Nanobody variants against 5-hydroxyisourate hydrolase

Our target was 5-hydroxyisourate hydrolase from Chloroflexota, possibly a single domain of it. The site spanned several strands and their adjoining loops, a largely polar surface around a small hydrophobic patch.

Target sequence: MADAAGPTISTHVLDTELGTPAQGVRVTLSRLDVGNGPIRMTQALTDGDGRVRDLLERPLVAGDYRLEFDVAHEDGSFFTRIAVDLRISDAGRSYHVPLLLAPFSMTTYRGS

Starting nanobody: EVQLVESGGGLVQPGGSLTLSCAASGFTISNYIMAWYRQAPGKKRELVAGVLVGGVTNYMDSVKGRFTISRDNAKNSVYLQMNSLRAEDTAVYYCAATSTEPGGNLLRYWGQGTLVTVSS

All structures and binding outcomes here were computed, and none was measured. Residues are numbered sequentially along each chain, not by an antibody scheme.

Trial 1. We began with E101G in CDR3, where the glutamate's backbone hydrogen-bonded to target Arg26. Predicted affinity worsened relative to the starting design. No reliable pose emerged; glycine may have loosened the loop.

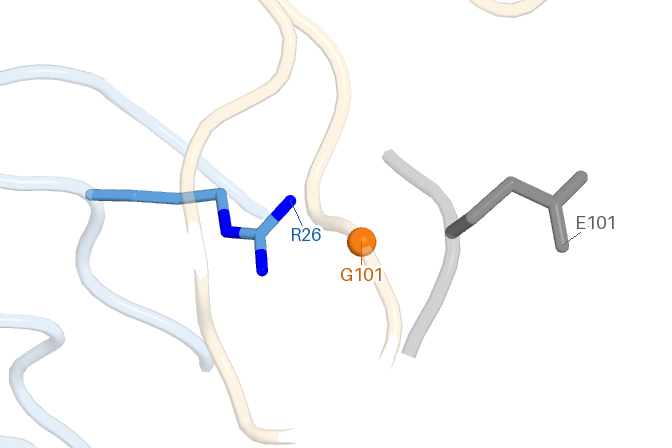
E101G overlaid on the earlier pose, with the old side chain gray, the new residue orange and target Arg26 blue. These views use one predicted model apiece and draw its polar contacts as dashes; the text follows the consensus of the predictions, so the two can differ.

Trial 2. L106Y replaced a CDR3 leucine that rested against target Arg26. When tyrosine went in, predicted affinity fell. The binder's placement became uncertain, perhaps because the rigid ring fitted poorly against the arginine.

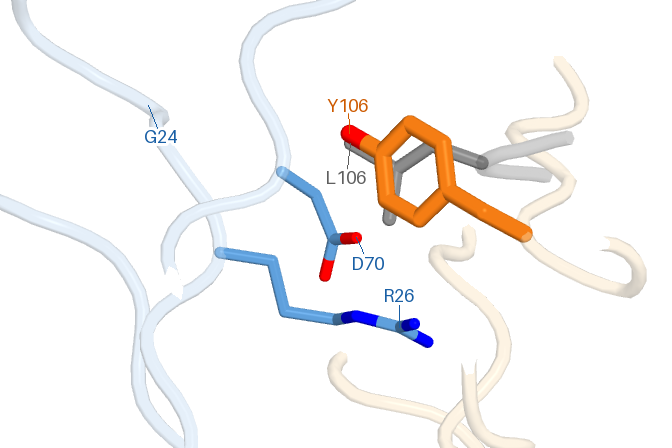
L106Y with target Gly24, Arg26 and Asp70.

Trial 3. N58Y changed a CDR2 asparagine that hydrogen-bonded to the target's Asp47 and Arg51 backbone. The direction of predicted binding was downward. There was no dependable pose, but tyrosine probably could not reproduce the compact amide's bonds.

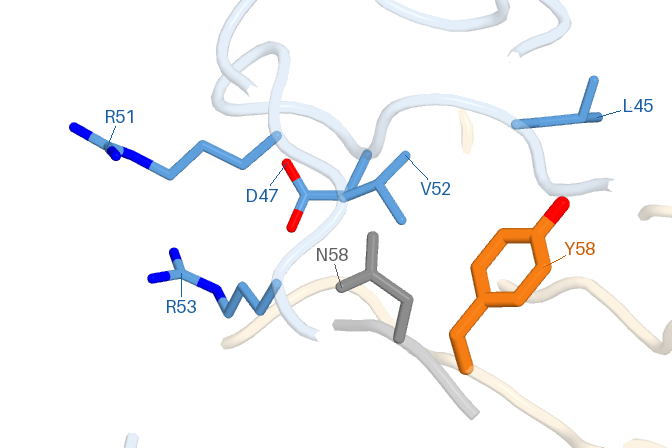
N58Y with target Asp47, Arg51 and their neighbours.

Trial 4. S99G removed a CDR3 serine whose backbone bonded to target Arg26. The variant was predicted to perform worse than the running best. Its contacts were unresolved, and added loop flexibility was a plausible cause.

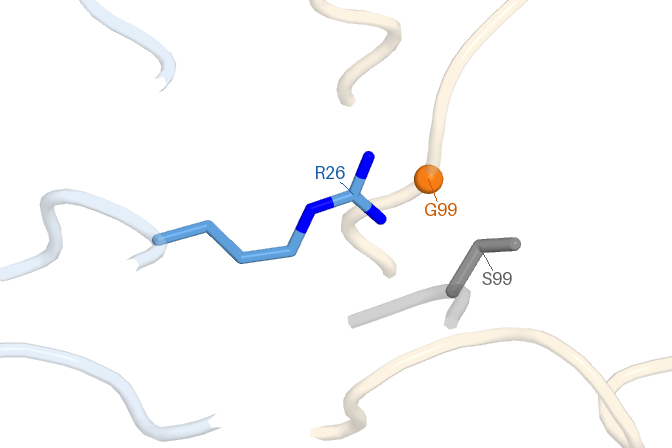
S99G beside target Arg26.

Trial 5. G103L added a side chain where the CDR3 backbone bonded to target Arg81. Computed affinity worsened. No trustworthy pose followed; the loop may have needed glycine's small size or backbone freedom.

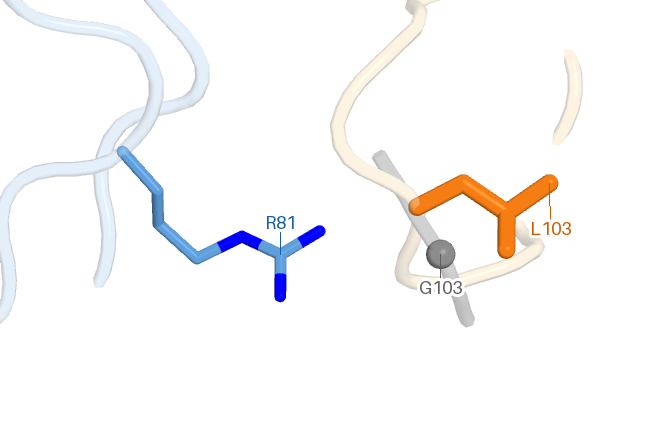
G103L beside target Arg81.

Trial 6. T100E altered a CDR3 threonine that lay against target Gln43 and bonded through its backbone to target Arg40. With glutamate there, expected affinity fell. The pose was uncertain, but nearby arginines apparently did not compensate for losing threonine's compact shape.

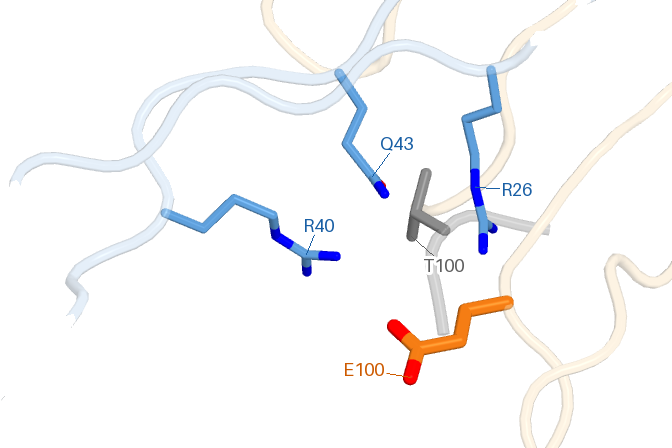
T100E on the earlier pose, with target Arg26, Arg40 and Gln43.

Trial 7. L52A shortened a CDR2 leucine that contacted target Gln43 and Ala44. Predicted binding moved sharply upward, and this became the running best, so later trials carried Ala52. The alanine only grazed Gln43, while binder Asn58 gained packing against target Val52, and binder Leu106 against target Asp70. Removing bulk probably let the surrounding surfaces settle together.

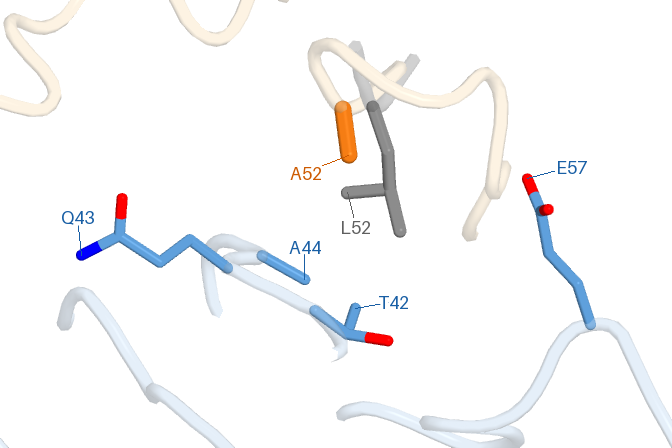
L52A with target Thr42, Gln43, Ala44 and Glu57.

Trial 8. E101G returned on this new background, again replacing the glutamate whose backbone bonded to target Arg26. It was predicted to perform far worse than the running best. The binder could not be placed reliably, again consistent with a loosened loop.

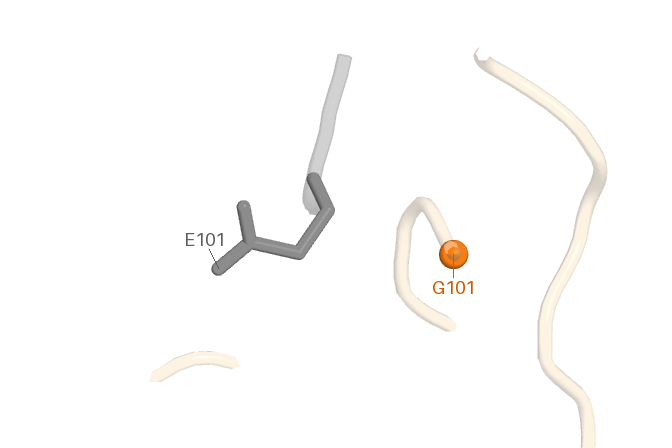
E101G on the earlier pose, with no target residue near enough to draw.

Trial 9. N58D changed the asparagine that now touched target Val52 and bonded to target Asp47 and the backbones of Arg51 and Arg53. Predicted affinity worsened greatly, with no convincing pose. Aspartate, like tyrosine, lacked the amide, and its charge probably also repelled Asp47.

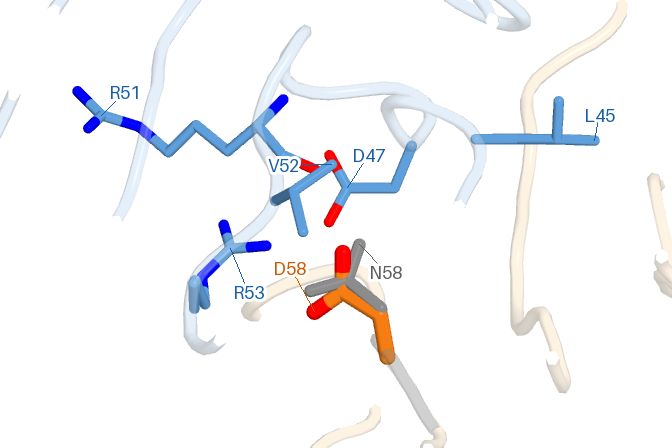
N58D on the earlier pose, with target Asp47, Arg51, Val52 and Arg53.

Trial 10. E101D kept the charge but shortened the residue whose backbone met target Arg26. When aspartate went in, modelled affinity fell steeply, and the pose was unresolved. Charge alone seemed insufficient, though a backbone contact did not explain the preference for glutamate.

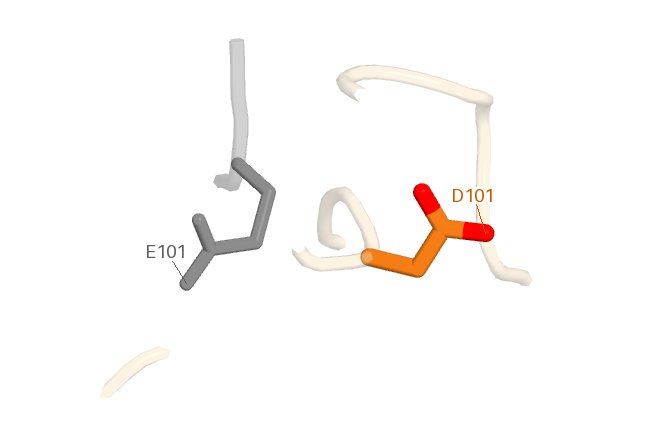
E101D on the earlier pose, with no target residue within drawing distance.

Trial 11. T100L replaced the threonine lying against target Gln43. Predicted binding went sharply downward, leaving no credible pose. Taken with T100E, this suggested that longer side chains, charged or hydrophobic, fitted poorly here.

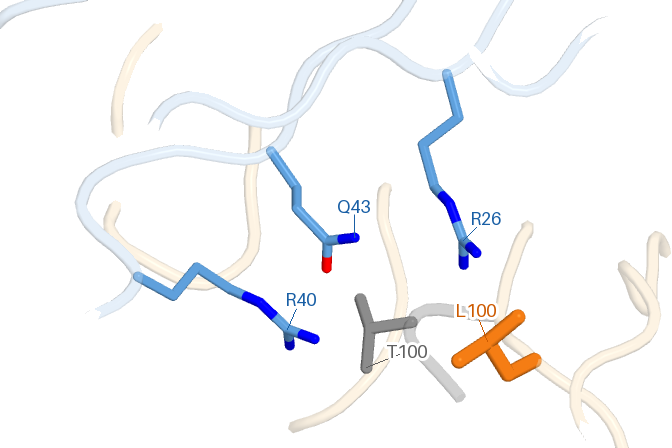
T100L on the earlier pose, with target Arg26, Arg40 and Gln43.

Trial 12. I33Y enlarged a CDR1 isoleucine nestled against target Arg26, Gln43, Ala44 and Leu45. In the prediction, it performed far worse than the running best. Its placement was uncertain; the ring probably mismatched a surface that isoleucine fitted closely.

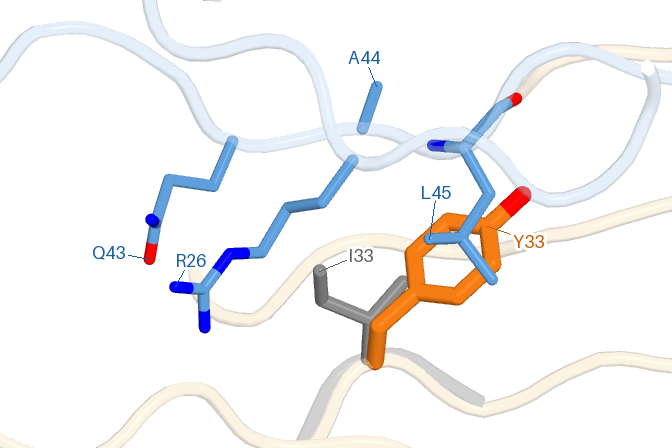
I33Y on the earlier pose, with target Arg26, Gln43, Ala44 and Leu45.

Trial 13. N105I changed a CDR3 asparagine that only brushed target Ala72 and His73. Computed affinity worsened greatly. Isoleucine skimmed target Glu74, and binder Asn58 lost its hydrogen bond to target Asp47. The local contacts explained little, but that remote loss suggested a shift in the binder's seating.

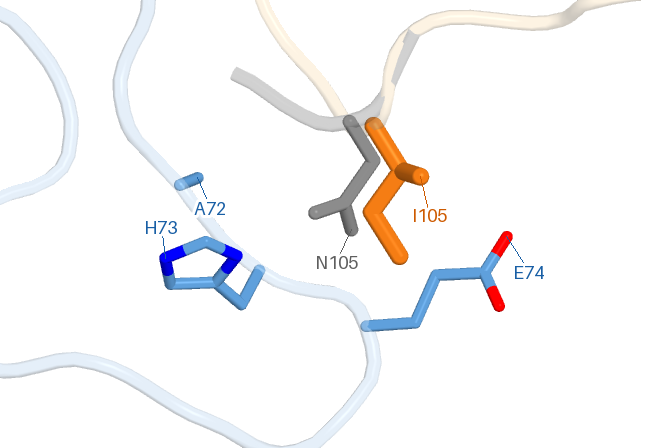
N105I with target Ala72, His73 and Glu74.

Trial 14. Y59R replaced a CDR2 tyrosine whose backbone bonded to target Arg53. With arginine in place, predicted affinity roughly held, and the mutation was not kept. The backbone bond survived. Binder Asn58 gained a bond to the target's Leu45 backbone, and binder Asn105 took over from Leu106 against target Arg26 and Asp70. These changes may have balanced out.

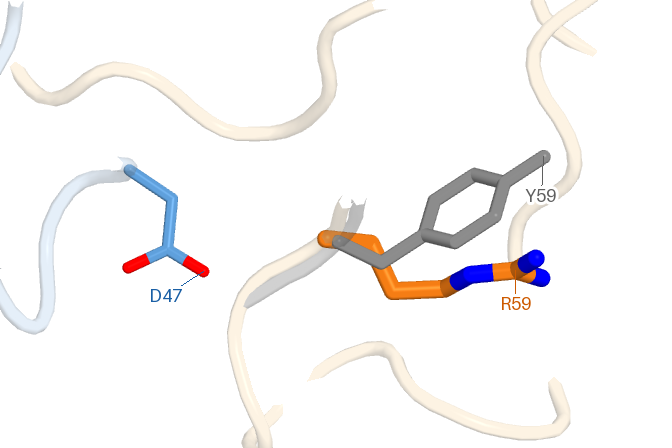
Y59R with target Asp47.

Trial 15. A35W enlarged a CDR1 alanine that scarcely reached target Leu45. The direction of modelled binding was steeply downward. No dependable pose remained, probably because the gap was too small for tryptophan.

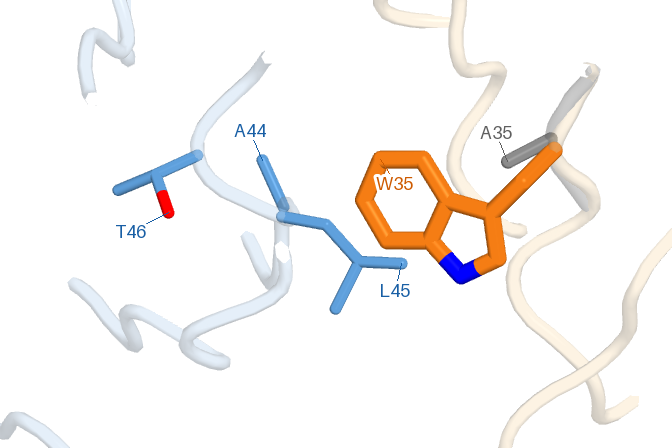
A35W on the earlier pose, with target Ala44, Leu45 and Thr46.

Trial 16. I33L moved a branch in the side chain contacting target Arg26, Gln43, Ala44 and Leu45. This variant was predicted to perform far worse than the running best, and its contacts were unresolved. With both leucine and tyrosine disfavored, isoleucine's particular shape seemed to matter.

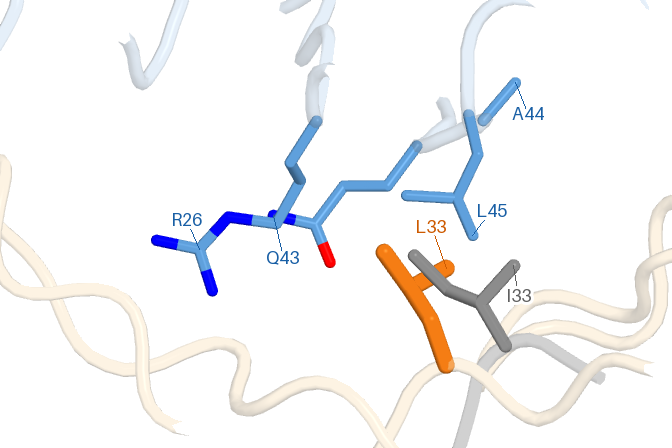
I33L with target Arg26, Gln43, Ala44 and Leu45.

Trial 17. S99T added a methyl group to the serine whose backbone bonded to target Arg26. Predicted affinity was about maintained, and serine stayed. The bond persisted, although binder Leu106 lost its packing against target Asp70. Unlike glycine, threonine may have preserved the loop's shape.

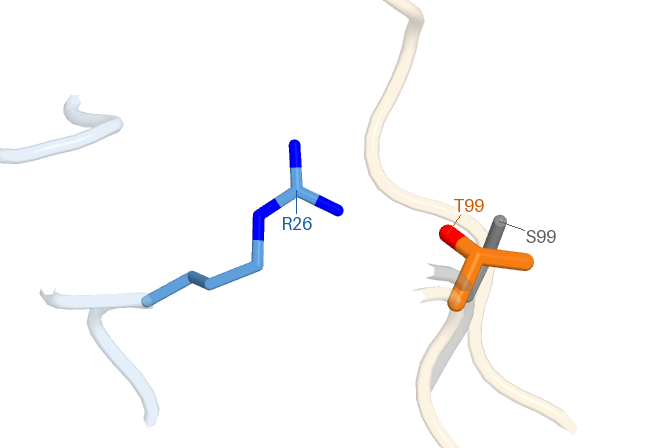
S99T beside target Arg26.

Trial 18. V56K replaced a CDR2 valine resting against target Thr42 and Glu57. When lysine went in, predicted affinity rose, and the mutation was kept. Lysine lay along target Asp54 and Glu57, formed a salt bridge with Asp54 and hydrogen-bonded to the target's Leu56 backbone. Its reach and positive charge probably suited this acidic loop.

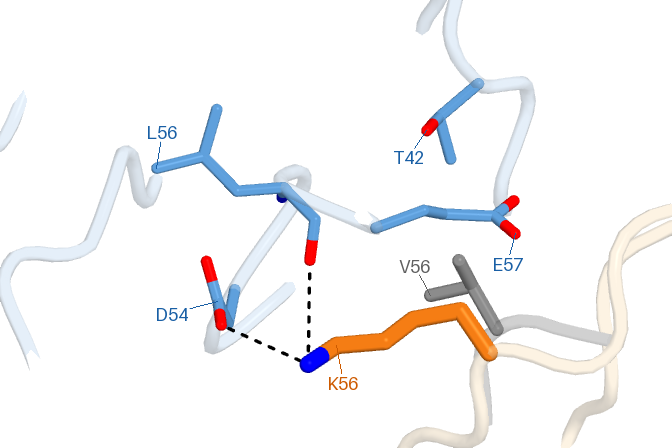
V56K with target Thr42, Asp54, Leu56 and Glu57.

The best design overall combined L52A and V56K. It was predicted to bind far better than the start, with a confidently modelled interface.

Final nanobody: EVQLVESGGGLVQPGGSLTLSCAASGFTISNYIMAWYRQAPGKKRELVAGVAVGGKTNYMDSVKGRFTISRDNAKNSVYLQMNSLRAEDTAVYYCAATSTEPGGNLLRYWGQGTLVTVSS

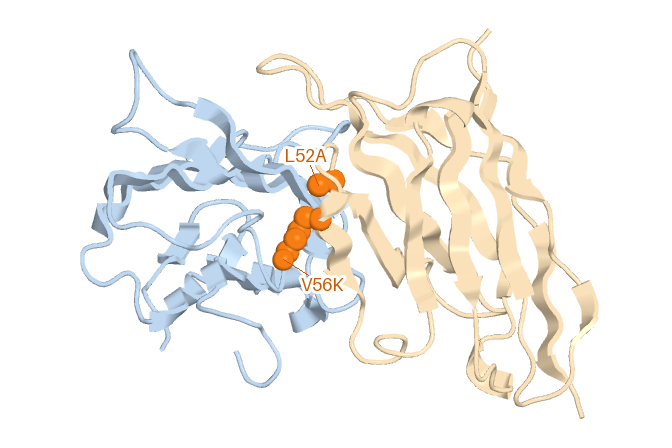
The final complex, with the target pale blue, the binder pale orange and the L52A and V56K side chains as orange spheres.

So what did this target want? The predictions favored binder Ile33 against the target's Ala44 and Leu45 patch, binder Asn58 bonding to target Asp47 and nearby backbone, a small residue at binder position 52, and lysine at 56 reaching the acidic loop. In CDR3, they favored serine or threonine at 99, with Thr100, Glu101 and Leu106 around target Arg26 and Gln43, and Gly103 and Asn105 left intact. Framework Leu47, Met60 and Asp61 also made contacts, the last a salt bridge to target Arg53, but were never varied.

The predictions argued against extra bulk at binder positions 35, 52, 100, 103 and 106, glycine at 99 or 101, and treating I33L, N58D or E101D as safe simply because they looked conservative.